# Antibody substitutions against a YdhG-like domain-containing protein

The target is a YdhG-like domain-containing protein from the Bacteroidota/Chlorobiota group.

Target sequence (residues cited without a prefix): MPNIKVSSVDEYISIFSPDIKKLLKTLRKVIIDTAPDAEEVIGYNMPAYKYYGIFVYFAAHKNHIGFYPGSALVIEVFRKELAGYQTSKGTIQLPLDKLLPISLIKKIVRFRVKFNLDKHKSKLKKKRPN

Starting antibody Fv (heavy chain H: and light chain L:, each numbered sequentially): VH: QVQLQESGPGLVKPSETLSLTCTVSGGSVSRSSWSWIRQPPGKGLEWIGYISNRRSTIYNPSLKSRVTISVDTAKNQFSLNLNSVTAADTAVYYCARDGILVNSNGYNYEAMDVWGQGTPVTVSS VL: DIVMTQSPLSLPVTPGEPASMSCRSSQSNKFLLEFLDSDWYLQKPGQSPQLLIYLTSDRVSGVSDRFSGSGSGTNFTLKISRVEAEDVGVYYCMQNFLGTDTFGPGTKVDIK

In silico complex, binder last:
Amino acid sequence: MPNIKVSSVDEYISIFSPDIKKLLKTLRKVIIDTAPDAEEVIGYNMPAYKYYGIFVYFAAHKNHIGFYPGSALVIEVFRKELAGYQTSKGTIQLPLDKLLPISLIKKIVRFRVKFNLDKHKSKLKKKRPN
Amino acid sequence: QVQLQESGPGLVKPSETLSLTCTVSGGSVSRSSWSWIRQPPGKGLEWIGYISNRRSTIYNPSLKSRVTISVDTAKNQFSLNLNSVTAADTAVYYCARDGILVNSNGYNYEAMDVWGQGTPVTVSS
Amino acid sequence: DIVMTQSPLSLPVTPGEPASMSCRSSQSNKFLLEFLDSDWYLQKPGQSPQLLIYLTSDRVSGVSDRFSGSGSGTNFTLKISRVEAEDVGVYYCMQNFLGTDTFGPGTKVDIK
């Protein structure tokens, strides 16, 4: 049921069937390995990852994993790689009947981490005292 | 086997609109994304623009104000209109399919994998 | 706006020998260039362009394994392990940046 509240990504994953757990654990590991300085949290009752702001959520649905890199710019940058997936503003649907696109997921995570860091550095420059 | 054929006038007067059509055979125009590319005499390739299988368009910024790409599902065709042409628009014009390729690791990628034969267009008084 | 260069612009080759050409990209926002791949097209004399390599290193089905692509960041390379007469033509690299496809100026491969 979508109204079950979870407090950790371990707890979130625990509520799913063995096959879905395997996919979620794989995705979690890819994100952690790619962004080792990120904080793992729960946001909107979903796994989320934070590095100078949340850069991705994911959630299991009936027929896909929703992958939410939180920026329409991701869709533009990776247009050619995403052509085979259903996408909308800031949303990518990963079908359960296909292998996870591990290399693409790594690219997107690296991009979002770098984007958040660069944005943070720009804010520090604007706060320079006179 | 998807095949593409460009058609349209070979001569267009300055300030007029260049209109080209690409006829798709061996496949459906609805199932893929499609590009127009041109090549001026003795020069390199220039991408003009693209229309996705969901009908969104992206145009080369240098041409954006003059370009329209559209699809005619009933005729299984897609088309290029280029307004206000000058001699600089003289080129061979190609249509291409932006097909989805899948590599050995299952990674999807969209690339111009099928090309038409090209049609020469001259802009001259 | 992406500025793309290819080197050399003209590449005379001897059949049976290896050949190599490069493609470089620039852009004012350099961090976005790190996420680019290069596609490679061959235009033989009097023919339409044909896709050889996509995603920097993946050969299109039916393309000879004499062709190999590599690179990352701003620098990409196409190699032919052993040139044949049928390899004559102009080789274009192509990159997508924020939805816009941009071709390089081409490397013309010709027999010495």

All structures and outcomes here are computational predictions that have not been tested experimentally.

## Step 1. H:Y50→A

The H:Y50→A substitution was predicted to compromise affinity for the target. In CDR-H2, the tyrosine had lain against the target's R79 and hydrogen-bonded to it, whereas alanine made no lasting contact. New contacts from H:N108 to the A83 backbone and Y85 apparently did not compensate. The starting design remained the running best.

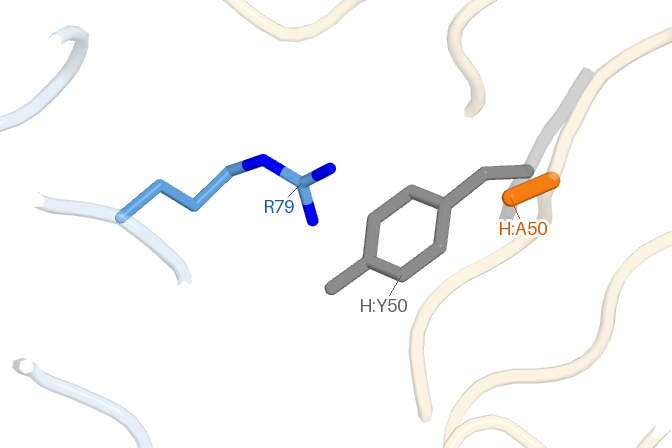
H:Y50→A beside R79, with the old side chain in gray, the new one in orange and target residues in blue. These views use one predicted model apiece and draw its polar contacts as dashes; the text goes by what most predictions agree on, which may be fewer bonds.

## Step 2. L:D101→K

Our model estimated that L:D101→K greatly diminished binding. This CDR-L3 aspartate had formed salt bridges with R79 and K80. The variant could not be placed reliably on the target, so its contacts were unknown. Reversing the charge probably turned attraction to those basic residues into repulsion, and the aspartate was kept.

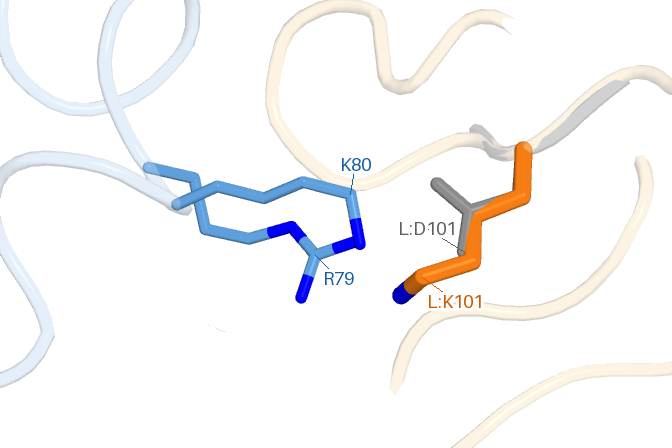
L:D101→K laid onto the earlier design's pose, with target residues R79 and K80.

## Step 3. L:L98→S

According to the prediction, the L:L98→S variant bound about as well as the running best. The CDR-L3 leucine had only grazed L73, E76 and V77, and serine still brushed L73 and E76. Elsewhere, H:N108 gained a hydrogen bond to the A83 backbone. So marginal a contact presumably left little to lose by shrinking the side chain. Leucine stayed.

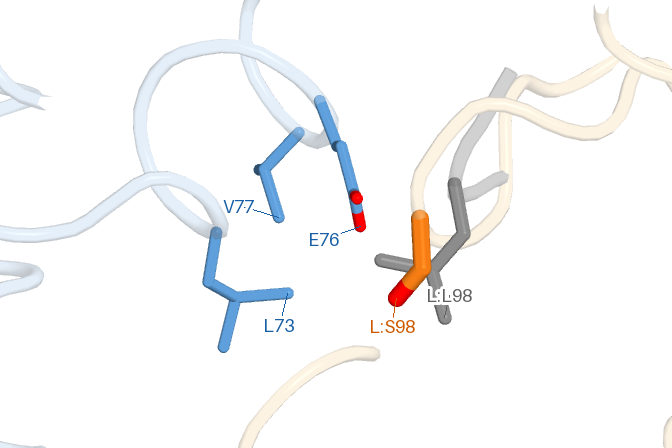
L:L98→S near target residues L73, E76 and V77.

## Step 4. H:E110→V

For H:E110→V, predicted affinity declined from the running best. In CDR-H3, valine preserved the glutamate's backbone hydrogen bonding with K80 and its packing against K80 and A83, but lost the salt bridge to R79. Backbone bonds can survive a change of side chain, while a salt bridge needs a charge, so the missing carboxylate was the likely cost. The substitution was dropped.

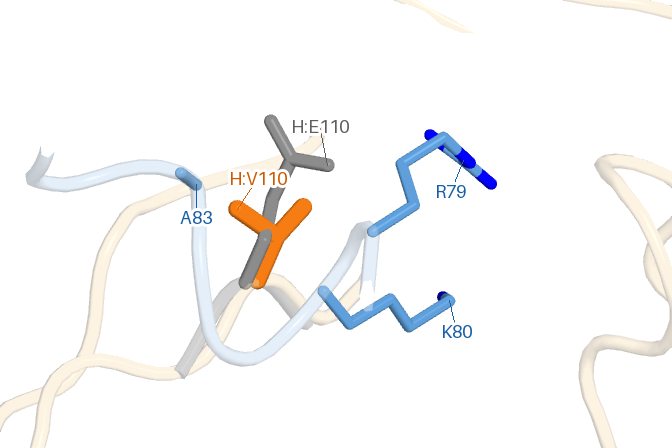
H:E110→V with target residues R79, K80 and A83.

## Step 5. L:F35→S

The L:F35→S substitution severely compromised predicted affinity. The CDR-L1 phenylalanine had nestled against F78, R110, F111 and K114, and without it no trustworthy binding pose emerged. Aromatic rings and the hydrocarbon stems of arginine and lysine together make a largely nonpolar surface, which a small polar serine probably could not cover. Phenylalanine was retained.

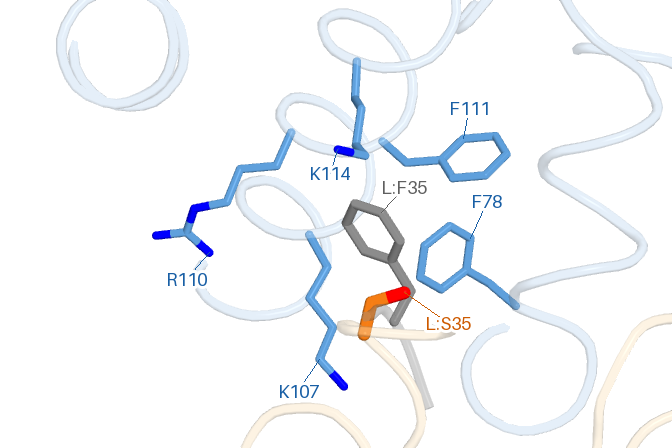
L:F35→S laid onto the earlier design's pose, with target residues F78, K107, R110, F111 and K114.

## Step 6. L:N96→Y

Our model estimated that L:N96→Y boosted binding. The CDR-L3 asparagine had only rested against K80. Tyrosine packed against both R79 and K80 and hydrogen-bonded to R79 and the E76 backbone. Its long, hydroxyl-tipped ring plausibly filled this site in a way asparagine could not.

The surroundings adjusted too. H:Y107 gained a hydrogen bond to E81, H:N108 gained one to the A83 backbone, and L:L98 settled against E76. Meanwhile, L:D101 lost its salt bridge to R79, L:G99 its backbone hydrogen bond to R79, and H:E110 part of its backbone bonding with K80. The gain was therefore the net result of a rearrangement. This variant became the running best.

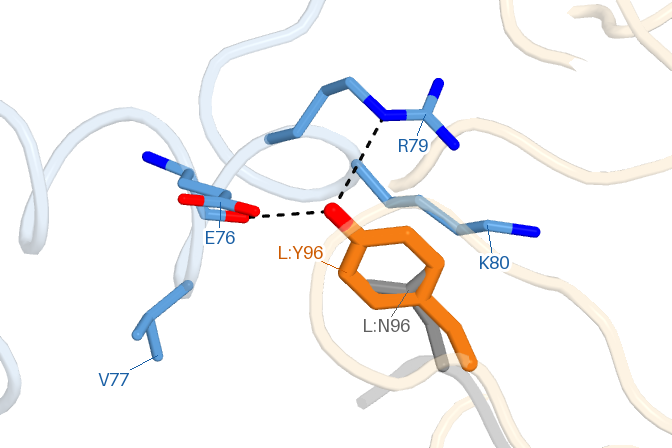
L:N96→Y with target residues E76, V77, R79 and K80.

## Step 7. L:Y96→S

According to the prediction, the L:Y96→S variant bound far worse than the running best. Serine touched only K80, giving up the contacts with E76 and R79. The neighboring gains at H:Y107, H:N108 and L:L98 also vanished. A hydroxyl on so short a side chain apparently could not reach tyrosine's partners. Tyrosine stayed.

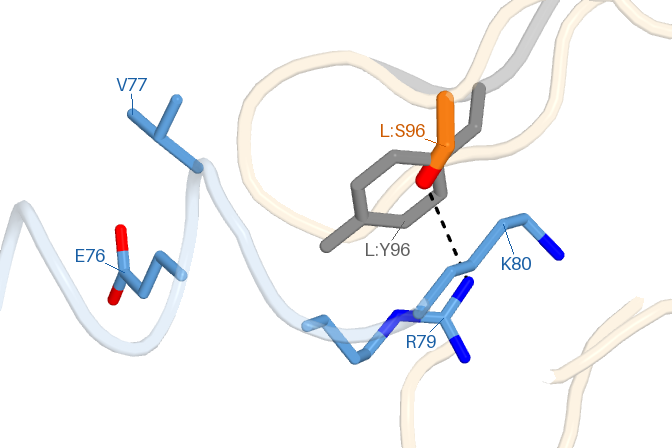
L:Y96→S with target residues E76, V77, R79 and K80.

## Step 8. L:Y96→H

With L:Y96→H, predicted affinity fell steeply from the running best. Yet histidine reproduced tyrosine's hydrogen bonds and packing, and L:D101 regained its salt bridge to R79. The losses lay elsewhere: the H:Y107 hydrogen bond to E81, and the packing of L:F35 on K114 and L:L98 on E76.

The smaller, more polar ring may have fitted less well, but the contacts did not explain so large a drop. Having the same partners did not guarantee the same result, and tyrosine was kept.

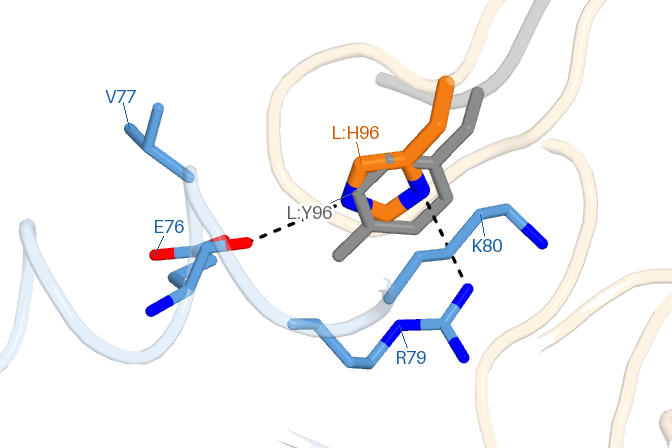
L:Y96→H with target residues E76, V77, R79 and K80.

## Step 9. L:F31→M

The L:F31→M substitution left predicted affinity essentially intact. In CDR-L1, methionine packed against F111, K114 and F115 as phenylalanine had, and added a backbone hydrogen bond to K114. This suggested that a sizeable hydrophobic side chain sufficed here, even without a ring. With no clear gain, the running best stood.

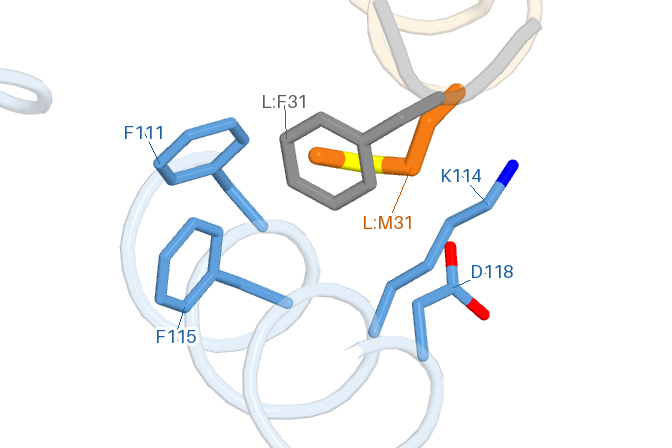
L:F31→M with target residues F111, K114, F115 and D118.

## Step 10. H:I100→V

Our model estimated that H:I100→V made little difference to binding. Both side chains at this CDR-H3 position packed against A83, in a target loop, although L:F35 lost its contact with K114 in the variant. Valine is a branched hydrophobe only one carbon smaller than isoleucine, which was apparently enough for this modest contact. Isoleucine remained.

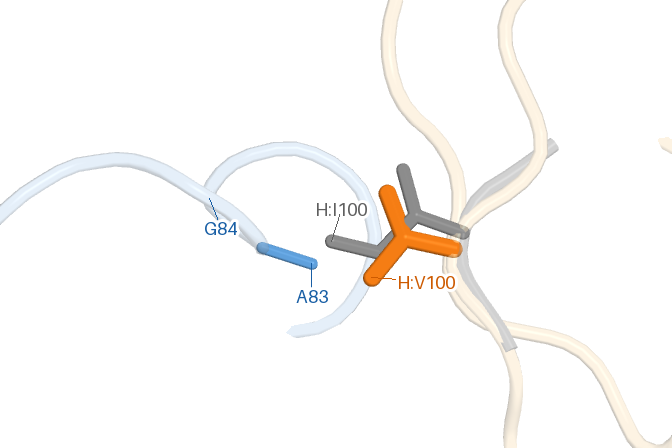
H:I100→V beside target residues A83 and G84.

## Step 11. H:E110→W

According to the prediction, the H:E110→W variant bound worse than the running best. Tryptophan kept the backbone hydrogen bond with K80 and the packing on K80 and A83, but replaced the R79 salt bridge with packing. H:N108 gained packing on A83, while L:F35 slipped off K114. Both a small and a large uncharged residue had now fallen short, pointing to the value of glutamate's charge. It was retained.

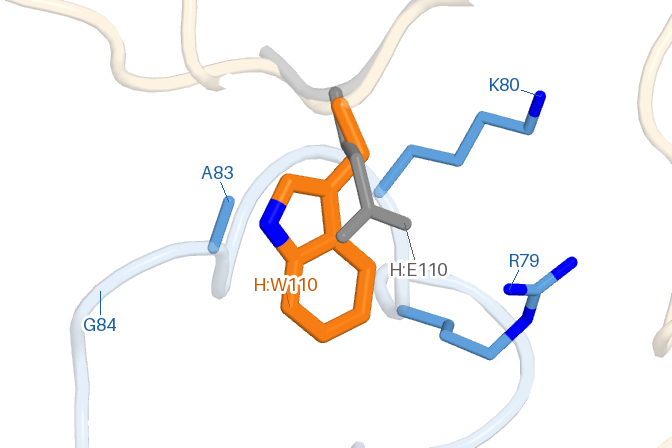
H:E110→W with target residues R79, K80, A83 and G84.

## Step 12. L:Y96→T

For L:Y96→T, computed affinity was lower than that of the running best. Like serine, threonine contacted only K80. L:D101 recovered its salt bridge to R79, but H:I58 lost its packing on R79, and the hydrogen bonds from H:Y107 and H:N108 disappeared. Short reach again seemed a likely factor, though the contacts did not explain why threonine cost less than histidine. Tyrosine stayed.

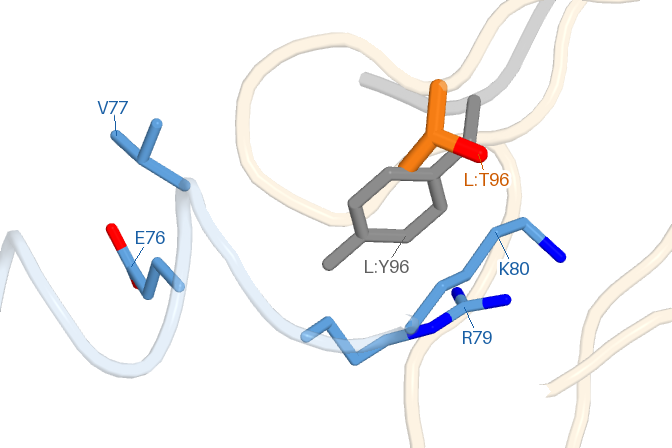
L:Y96→T with target residues E76, V77, R79 and K80.

## Step 13. L:L98→W

The L:L98→W substitution was predicted to compromise affinity badly. In the running best, leucine packed against E76 and V77. Tryptophan met L73 instead, and L:F35 lost contact with K114. Since serine had been tolerated here in the starting design, excess bulk was a likelier explanation than the loss of leucine itself. The change was discarded.

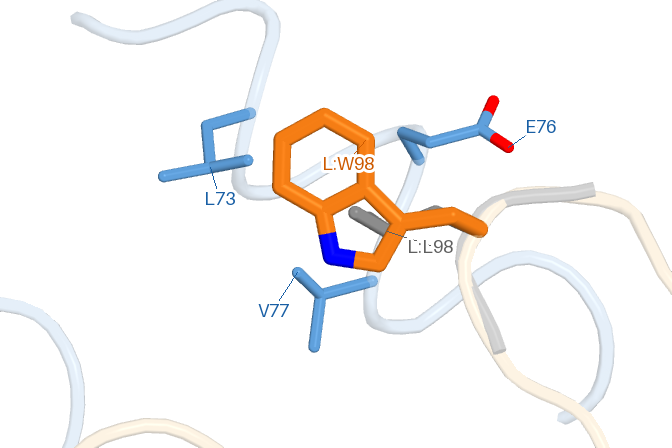
L:L98→W with target residues L73, E76 and V77.

## Step 14. H:Y107→L

Our model estimated that H:Y107→L strengthened binding. The CDR-H3 tyrosine had hydrogen-bonded to E81 and packed against E81, S103 and L104. Leucine gave up the hydrogen bond, kept the packing and extended it to K107. Its branched side chain may have fitted better against L104 and the lysine stem. A hydrogen bond can be worth little when water could satisfy the same groups. This variant became the running best.

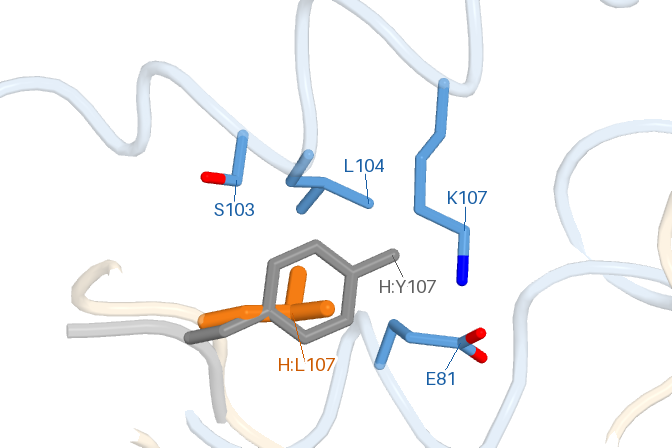
H:Y107→L with target residues E81, S103, L104 and K107.

## Step 15. L:F31→D

According to the prediction, the L:F31→D variant bound much worse than the running best. Aspartate lost the packing on F111, K114 and F115 and sat close to the similarly charged D118. The pose shifted, and H:L107 lost contact with S103. Unlike methionine, aspartate probably both uncovered a hydrophobic patch and introduced repulsion. Phenylalanine was kept.

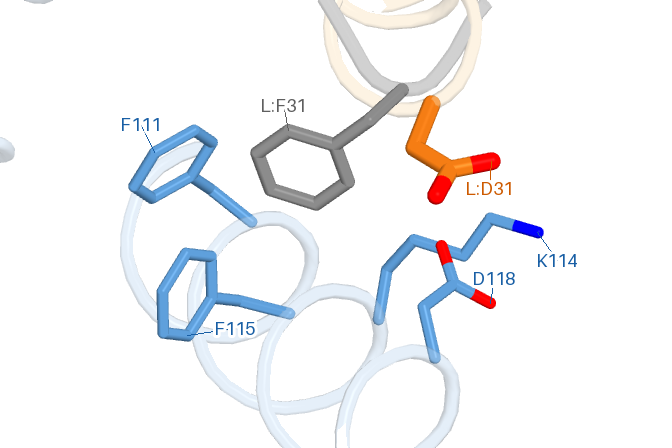
L:F31→D with target residues F111, K114, F115 and D118.

## Step 16. L:F35→N

With L:F35→N, predicted affinity declined from the running best. Phenylalanine had packed against R110, F111 and K114, while asparagine touched F78 and F111 but neither basic residue. As with serine, a smaller polar side chain seemed a poor substitute for the broad nonpolar ring. The substitution was not adopted.

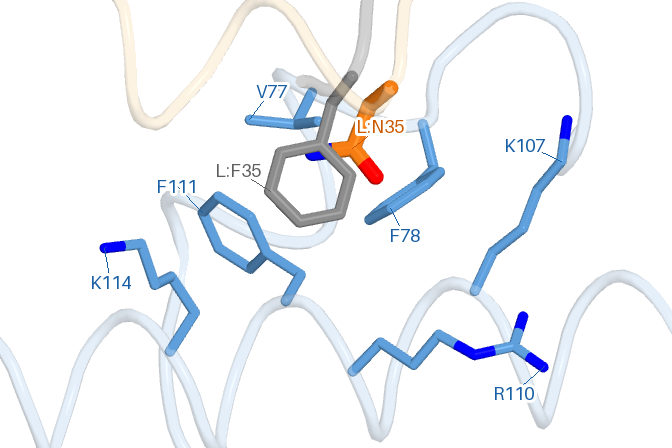
L:F35→N with target residues V77, F78, K107, R110, F111 and K114.

## The final design

The best design overall carried H:Y107→L/L:N96→Y. It was predicted to bind far better than the starting antibody, and its interface was modelled with confidence.

Final sequence: VH: QVQLQESGPGLVKPSETLSLTCTVSGGSVSRSSWSWIRQPPGKGLEWIGYISNRRSTIYNPSLKSRVTISVDTAKNQFSLNLNSVTAADTAVYYCARDGILVNSNGLNYEAMDVWGQGTPVTVSS VL: DIVMTQSPLSLPVTPGEPASMSCRSSQSNKFLLEFLDSDWYLQKPGQSPQLLIYLTSDRVSGVSDRFSGSGSGTNFTLKISRVEAEDVGVYYCMQYFLGTDTFGPGTKVDIK

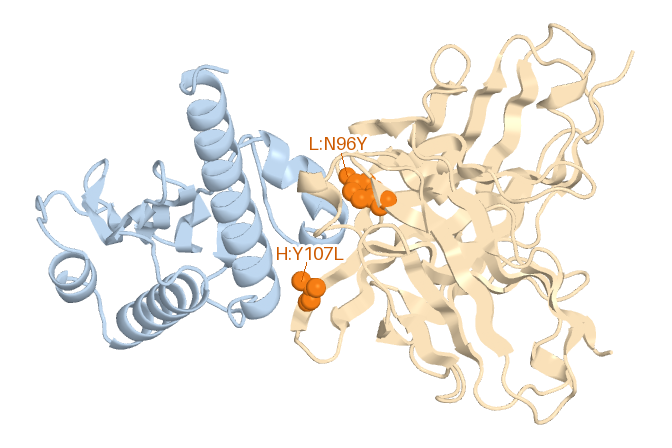
The final complex, with the target in pale blue, the binder in pale orange and the side chains changed by H:Y107→L/L:N96→Y as orange spheres.

## What this target wants from a binder

Around the target's helical R79 and K80, the predictions favored tyrosine at L:96, which outperformed asparagine, serine, threonine and histidine. They also favored acidic residues at L:101 and H:110, and tyrosine over alanine at H:50. The evidence for H:E110 and H:Y50 came from earlier designs, as neither showed its R79 contact in the final model.

On the helical patch around F111, K114 and F115, the predictions favored large hydrophobic side chains: phenylalanine at L:35, and phenylalanine or methionine at L:31. Beside E81, L104 and K107, they preferred leucine at H:107 to a hydrogen-bonding tyrosine. Smaller residues were tolerated at H:100 (valine) and, in the starting design, at L:98 (serine).

The predictions argued against a positive charge facing R79 and K80, a negative charge beside D118, small polar residues on the aromatic patch, and tryptophan's bulk at L:98.